Minibinder mutations against an S9 family peptidase

The target is an S9 family peptidase from an Acidobacteriota bacterium, possibly a single domain of it.

Target sequence: MLARAPGAKHELLQLPTGAGESRTISTGDVLAQYAYFLPDSRHILEVGSESKHGLRLWIQDSDGGKPQPISPEGAMVRRRQCISPDGKQIAARDPEGKISVYPVAGGKPIAVPHTEVGEEPVQWTADGKSVLVGKREVPARVYVLNIASGDRKLMQTFMPADPTGLFGNSSPTFSSELKSYVYSYQRITSDLYIVDGLK

Starting binder sequence: SQERIEELYKEGLRKAKEKHPEEADLLGEDNLHLEVPGNTILIPVAGIDESDPKADEKYAFKAKVIEEFIKLLEEARKQ

This is the structural model for those sequences.
Amino acid sequence: MLARAPGAKHELLQLPTGAGESRTISTGDVLAQYAYFLPDSRHILEVGSESKHGLRLWIQDSDGGKPQPISPEGAMVRRRQCISPDGKQIAARDPEGKISVYPVAGGKPIAVPHTEVGEEPVQWTADGKSVLVGKREVPARVYVLNIASGDRKLMQTFMPADPTGLFGNSSPTFSSELKSYVYSYQRITSDLYIVDGLK
Amino acid sequence: SQERIEELYKEGLRKAKEKHPEEADLLGEDNLHLEVPGNTILIPVAGIDESDPKADEKYAFKAKVIEEFIKLLEEARKQ
Repeated sequence: MLARAPGAKHELLQLPTGAGESRTISTGDVLAQYAYFLPDSRHILEVGSESKHGLRLWIQDSDGGKPQPISPEGAMVRRRQCISPDGKQIAARDPEGKISVYPVAGGKPIAVPHTEVGEEPVQWTADGKSVLVGKREVPARVYVLNIASGDRKLMQTFMPADPTGLFGNSSPTFSSELKSYVYSYQRITSDLYIVDGLK
Repeated sequence: SQERIEELYKEGLRKAKEKHPEEADLLGEDNLHLEVPGNTILIPVAGIDESDPKADEKYAFKAKVIEEFIKLLEEARKQ
């Protein structure tokens, strides 16, 4: 039985997909709502709270470290693709409802210029210089947002039948069509293909 | 694949609801979160808003869902 008295909820469960052993990872005083391995497969980004406090972002060494906060209360990440390709930056919705970049090492966040309240970070571009953003609405417009300049370029407009769960993790079955399109966009731009609205 | 693992987790939820009908309304599919990086599955055991007045009940039921999921995962591994 995995579940125990209240102390067990301060854990992450790590299971193998095939052969191997399961283990638990203590999150100390943090109740993790979401958890994502960084690209190094050792550090974990957690969205969680301490007792009587709001959610914030934490980084934990899965081999026995306690989680360390890297954001104020109110920051939120809903997708692992909001971890930069090099694993050093987290694009997150900040406490004011805009988008900020939080260093994994801690320290001062970077408020991304020209973000709008209600925008969700979707995914970093492969070069780590931009983040795709969009709102849960119909039509759903996705922009490529340069982190340093705040420059915005419309990538694509989608007409989802139901915007609930779009760009987030409220359903683990987040539309596979959107995931496939974002992946295809990166290949198109790499092949010097000219598509109006995607450059 | 993550989609296959996620479907087993949802089936675990369905089986737990069948075995515990009085608790069936505590969690839905939208309350399930896991990540499958490579050959590893990572599940935050709580995954529940602690301020929810039913948080302890939801946590306890989630443990039953995870138990069913592990059984399904082991069955799938044997195939």

All structures here are predicted, and the binding outcomes are computed from their interfaces rather than measured.

1. Binder Y59, in the second helix, rests against target K9. Does Y59->W do anything to binding at all? Prediction: Not really, it is about neutral, and the starting design remains the running best. Tryptophan keeps the K9 contact, although binder E50 loses its salt bridge to that lysine. Either aromatic ring seems able to lie along the lysine's hydrocarbon stem.

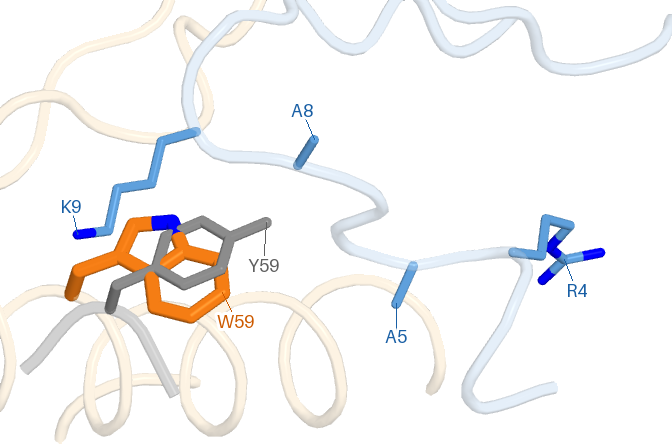
Y59->W near target A8 and K9, with the old side chain gray, the new one orange and target residues blue. Here and below, any dashes link polar atoms that lie close in one sampled model; a bond that most other predictions lack is treated as absent in the text.

2. In the binder's second strand, T40 touches target Q14, and L42 nestles among target L12, A35, Y36 and F37. What does T40->I + L42->D do to affinity? Prediction: Reduces it sharply. No reliable complex emerges. Putting a charge in the hydrophobic site of L42 is a likely cause, but the mutations are not tested separately.

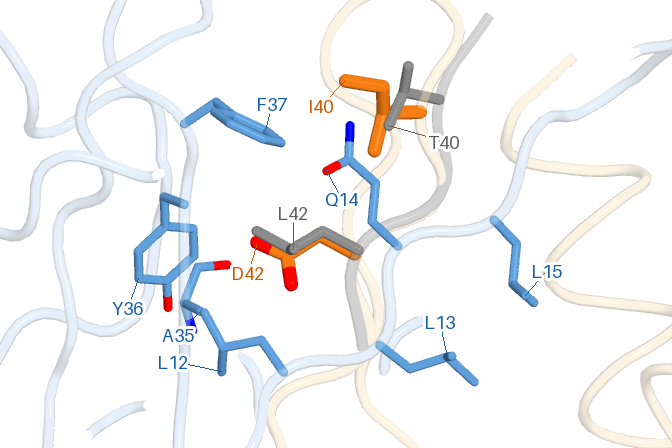
T40->I + L42->D, overlaid on the earlier pose, near target L12, Q14, Y36 and F37.

3. Binder V45, just past the second strand, lies against target E11 and shares a backbone hydrogen bond with it. Is the effect of V45->A on affinity positive, negative or null? Prediction: Strongly negative. The binder's placement becomes uncertain. Alanine can make the same backbone bond, so the bulk of valine, or its preference for an extended backbone, may be what is missed.

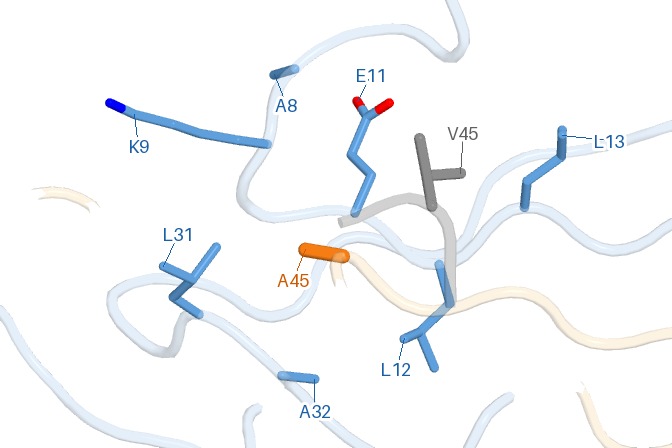
V45->A beside target A8, K9, E11 and L13.

4. Binder I41, in the second strand, pairs its backbone with target L15 and presses against both L15 and T17. Would swapping the running best for the I41->M variant improve our hit? Prediction: No, a major setback. The variant has no dependable docked position. Methionine is also hydrophobic, but its flexible, unbranched chain may support the strand less well.

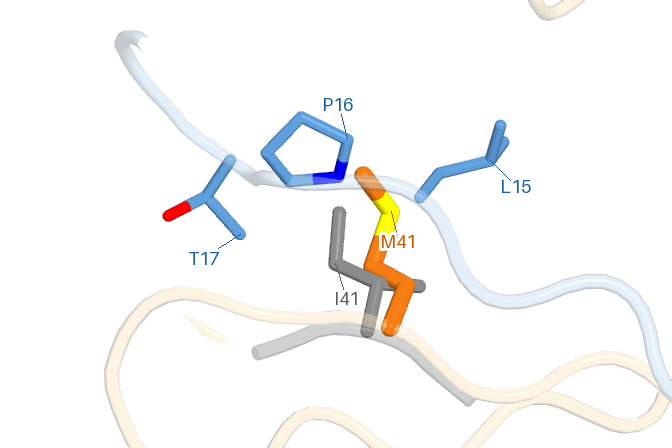
I41->M beside target L15, P16 and T17.

5. Binder H33, in a loop, leans on target Y34 and Y36. Does H33->P damage binding? Prediction: It does; binding suffers badly. The model cannot place the binder with confidence. Proline removes a flat ring suited to the tyrosines and restricts the backbone, and either change could be responsible.

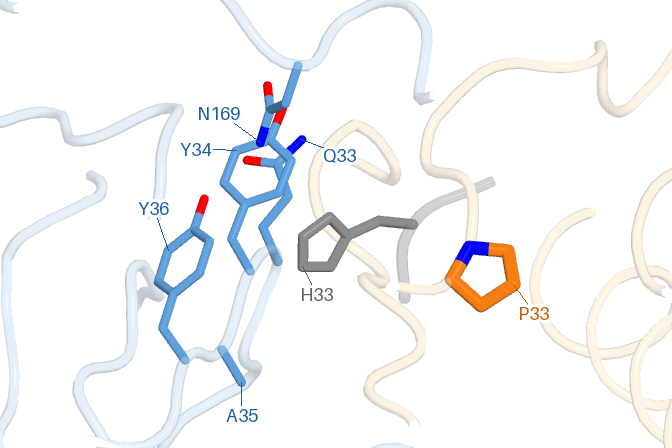
H33->P, overlaid on the earlier pose, near target Y34, Y36 and N169.

6. Binder A46, in the loop after the second strand, sits against target K9 and L31. Does A46->E change binding at all? Prediction: Yes, it weakens it greatly. No convincing bound arrangement is found. A nearby lysine might seem to invite glutamate, but the spot is probably too cramped for a long, charged side chain.

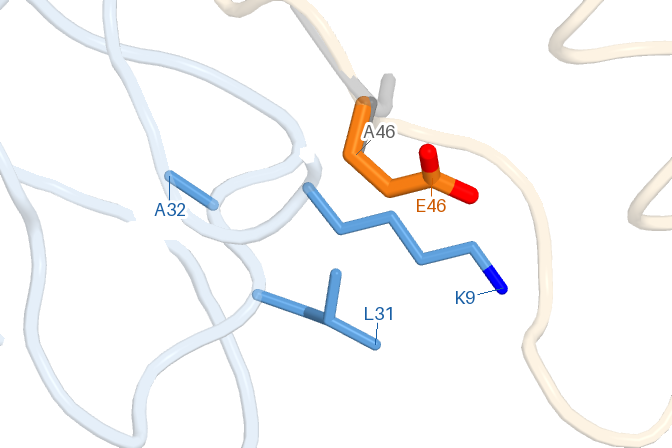
A46->E among target K9, L31 and A32.

7. Binder P44 ends the second strand against target A32, Q33 and Y34, while binder I70, in the second helix, touches target L2 and L15. What does P44->E + I70->F do to affinity? Prediction: Lowers it steeply. The docking is too uncertain to read. Glutamate may spoil the snug fit of proline, or phenylalanine may crowd the leucines; this step cannot tell which.

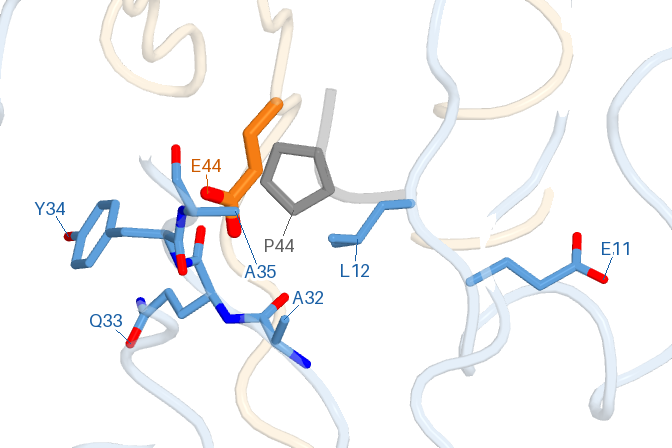
P44->E, overlaid on the earlier pose, near target A32, Q33 and Y34.

8. Binder V45 meets target E11, and its neighbor A46 meets target K9 and L31. Is the effect of V45->I + A46->E positive, negative or null? Prediction: Heavily negative. Again there is no trustworthy complex. A46->E alone does comparable harm in step 6, so all we learn about isoleucine is that it does not rescue the glutamate.

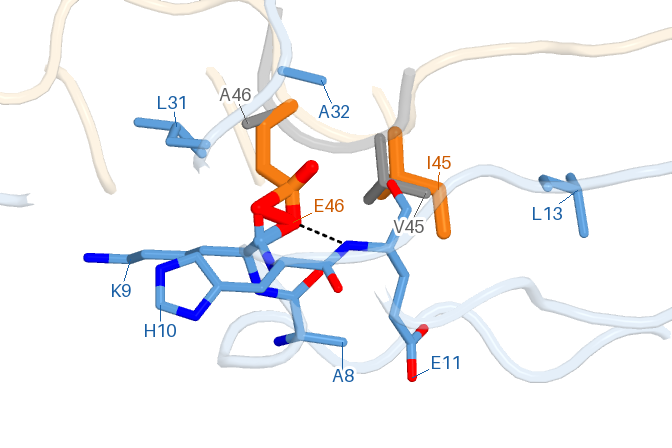
V45->I + A46->E near target K9, E11 and L31.

9. Binder V45 and G47 form backbone hydrogen bonds with target E11 and A32, respectively. Would V45->F + G47->N improve on the running best? Prediction: No, a setback. F45 rests on target A8 and K9, and N47 only grazes target A32 and Q33. The old backbone bonds are gone, and binder H33 loses target Y36. The larger side chains probably displace the loop, though their shares of the damage are unknown.

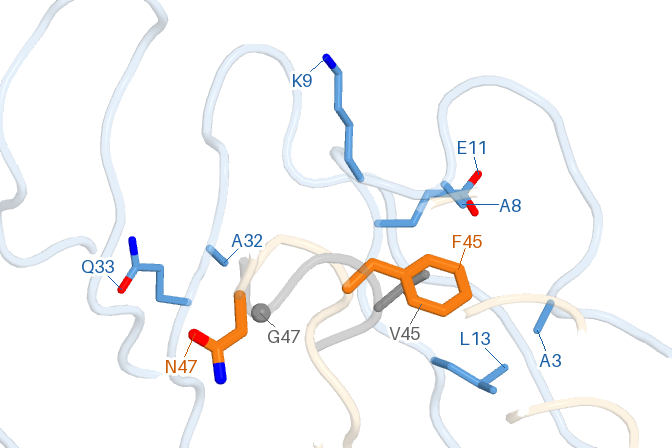
V45->F + G47->N near target A8, K9, E11, A32 and Q33.

10. Binder I41 lies along target L15 and T17, with its backbone bonded to L15. Does I41->L damage binding? Prediction: It does, severely. The binder finds no well-defined position, even though leucine matches isoleucine in size. Together with step 4, this suggests a need for isoleucine's shape, whose branch close to the backbone favors a strand.

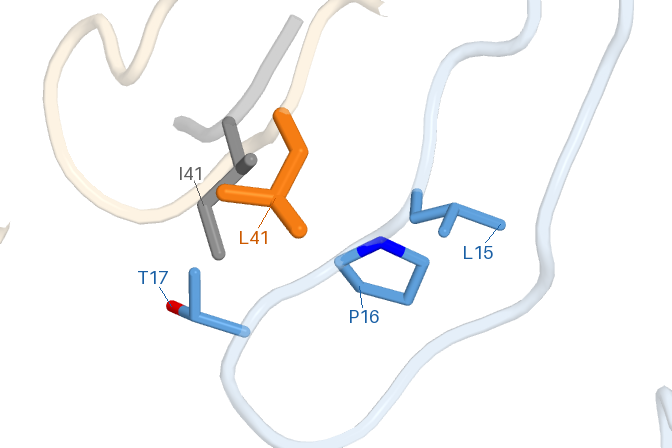
I41->L beside target L15, P16 and T17.

11. Binder I66, in the second helix, only brushes target L13. Does I66->Q do anything to binding? Prediction: Yes, it weakens it. Glutamine touches target P6, and binder T40 and R77 gain hydrogen bonds to the backbone of target L15 and P16, respectively. However, binder T40 loses target Q14, binder I43 loses its packing against target L13, and the salt bridge from binder E50 to target K9 breaks. Such scattered changes suggest that I66 helps hold the binder in shape.

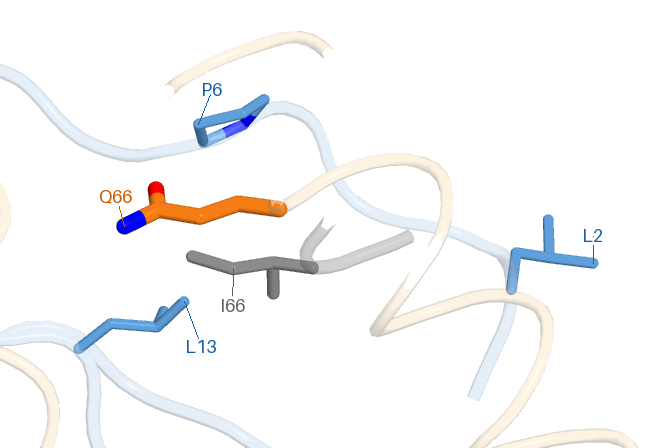
I66->Q near target L2, P6 and L13.

12. Binder A46 tucks its methyl group against target K9 and L31. What does A46->P do to affinity? Prediction: Reduces it. Proline touches the same residues, while binder E50 loses its salt bridge to target K9. That bridge also vanishes at little cost in step 1, so the contacts do not explain the drop. Proline's bulk, stiffness or missing backbone NH may matter.

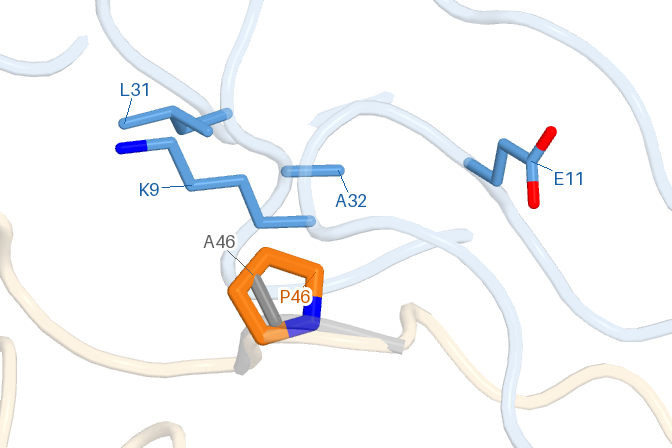
A46->P near target K9, E11, L31 and A32.

13. Binder P37, in the first strand, touches target F37. Is the effect of P37->K positive, negative or null? Prediction: Strongly positive, and this variant becomes the running best. Lysine keeps target F37 and extends to target P39 and S41. Binder T40 gains target F37, binder P44 gains target L12, and binder Y59 hydrogen-bonds to the backbone of target G7, though binder I43 loses its packing against target L13. The longer reach probably helps, and removing proline may also let the strand settle.

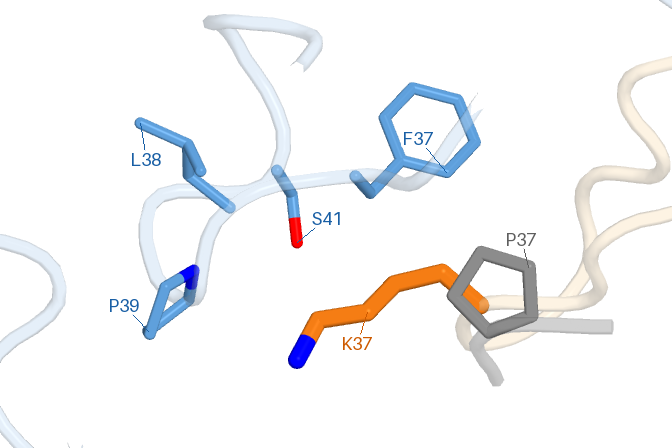
P37->K beside target F37, L38, P39 and S41.

14. Binder E35, in the first strand, lies on target Y36 and forms a salt bridge with target R80. Binder L42 now contacts target L12, A35, F37 and I44. Would E35->A + L42->E improve our hit? Prediction: No, a large step backward. No credible docked structure results. The pair removes a salt bridge and puts a charge in a hydrophobic pocket, and either could be enough.

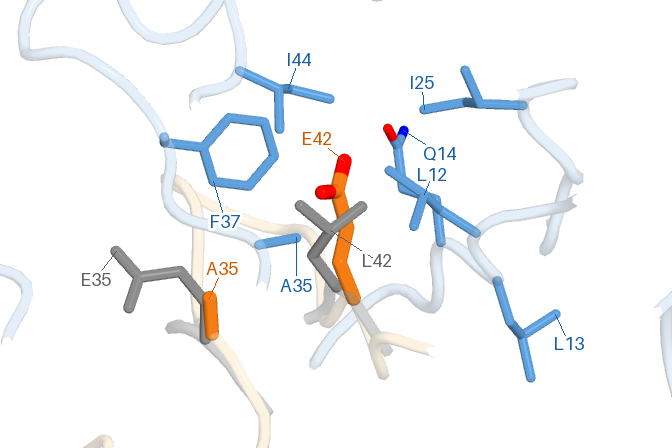
E35->A + L42->E, overlaid on the earlier pose, near target L12, A35, F37 and I44.

15. In the running best, binder A46 rests on target K9. Does A46->G damage binding? Prediction: It doesn't; binding improves, and the mutation is carried forward alongside K37. Glycine only skims target K9, E11 and A32, and binder V45 loses a contact with target L12, so extra packing does not explain the gain. Since glutamate and proline both fare worse than alanine, this loop probably benefits from a small, flexible residue.

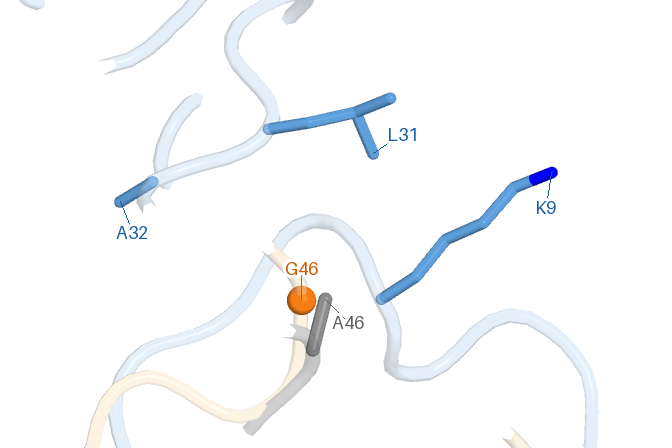
A46->G near target K9, L31 and A32.

16. Binder E35 still lies against target Y36 and pairs its charge with target R80. Does E35->V do anything to binding? Prediction: Yes, it weakens it greatly. Valine keeps the Y36 contact but cannot form the salt bridge. Binder K37 gains hydrogen bonds to target S41 and the backbone of target L38, while losing target P39. Those bonds apparently cannot make up for the missing charge pair.

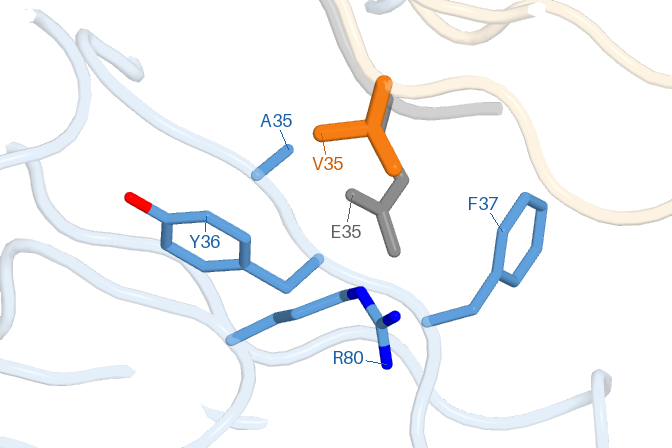
E35->V near target A35, Y36, F37 and R80.

17. Binder H33 now touches target Y34 and Y36 and hydrogen-bonds to the backbone of target A35. Binder E35 meets target Y36 and R80. What does H33->F + E35->D do to affinity? Prediction: Raises it, and both mutations join the running best. F33 gives up the hydrogen bond but fits against target Y34, A35, Y36 and N169. D35 keeps the Y36 contact and the R80 salt bridge. Binder K37 gains contacts with target L38 and R80, and its packing against target S41 becomes a hydrogen bond. A more hydrophobic ring and a shorter acid could each help, but neither is tested alone.

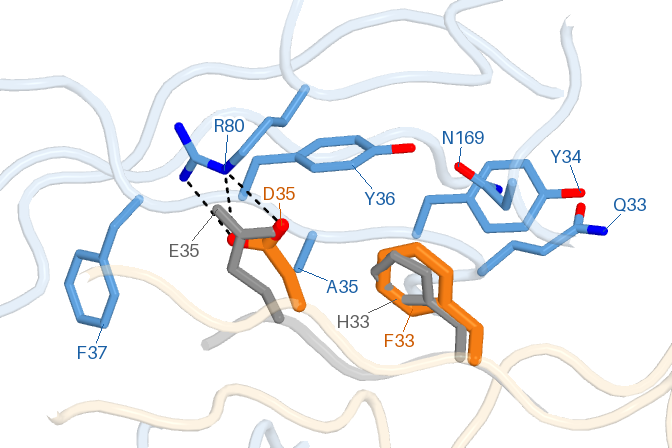
H33->F + E35->D near target Y34, Y36, R80 and N169.

18. Binder L42 now sits among target L12, Q14, A35, Y36, F37 and I44. Is the effect of L42->A positive, negative or null? Prediction: Strongly negative, so the running best stands. Alanine reaches only target F37. Binder V45 picks up target K9, but binder K37 loses target L38 and its hydrogen bond to target S41. No charge is introduced here, so leaving the pocket underfilled appears costly in itself.

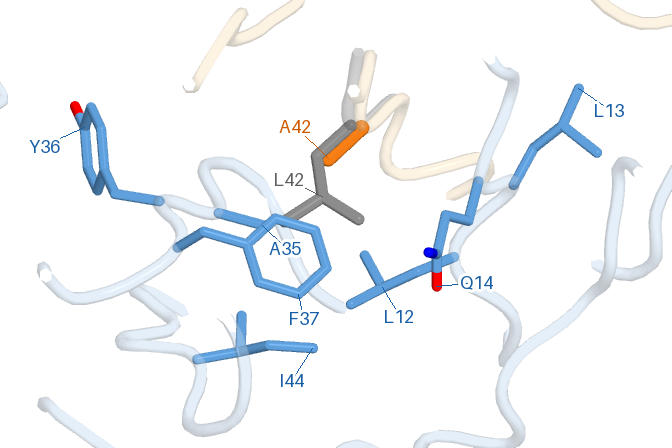
L42->A among target L12, Q14, A35, Y36, F37 and I44.

The overall best is the design from step 17, which carries H33->F + E35->D + P37->K + A46->G. It has a confidently modelled interface and is predicted to bind far better than the start.

Final binder sequence: SQERIEELYKEGLRKAKEKHPEEADLLGEDNLFLDVKGNTILIPVGGIDESDPKADEKYAFKAKVIEEFIKLLEEARKQ

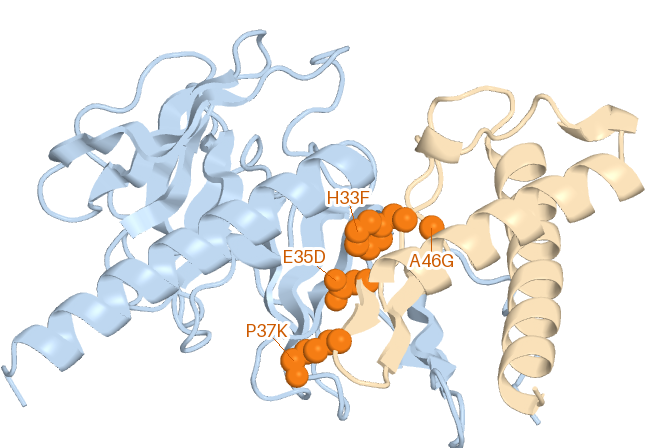
The whole final complex, with the target pale blue, the binder pale orange and the side chains that differ from the start as orange spheres.

What does this target want from a binder? The predictions favor a strand that runs along its E11 to T17 stretch, held by backbone hydrogen bonds from binder N39, I41, I43 and V45 to target T17, L15, L13 and E11, respectively. In the final model, binder G46 and G47 continue that bonding to target K9 and A32. Along this segment, the favored side chains are isoleucine at 41, a pocket-filling leucine at 42, valine at 45 and glycine at 46. Binder P44 and G47 are reasonable to keep, although they are only changed in pairs.

Around target Y34 to S41 and R80, the predictions favor an aromatic ring at binder position 33, an acid at 35 to pair with target R80, and lysine rather than proline at 37. In the second helix, position 59 accepts tyrosine or tryptophan, while 66 does better with isoleucine than glutamine.

The predictions argue against proline at binder 33 or 46, glutamate at 46, losing the acid at 35, shrinking 42 or 45, and even similar hydrophobic replacements at 41. Acids at 42 also look unfavorable, though they appear only alongside other mutations.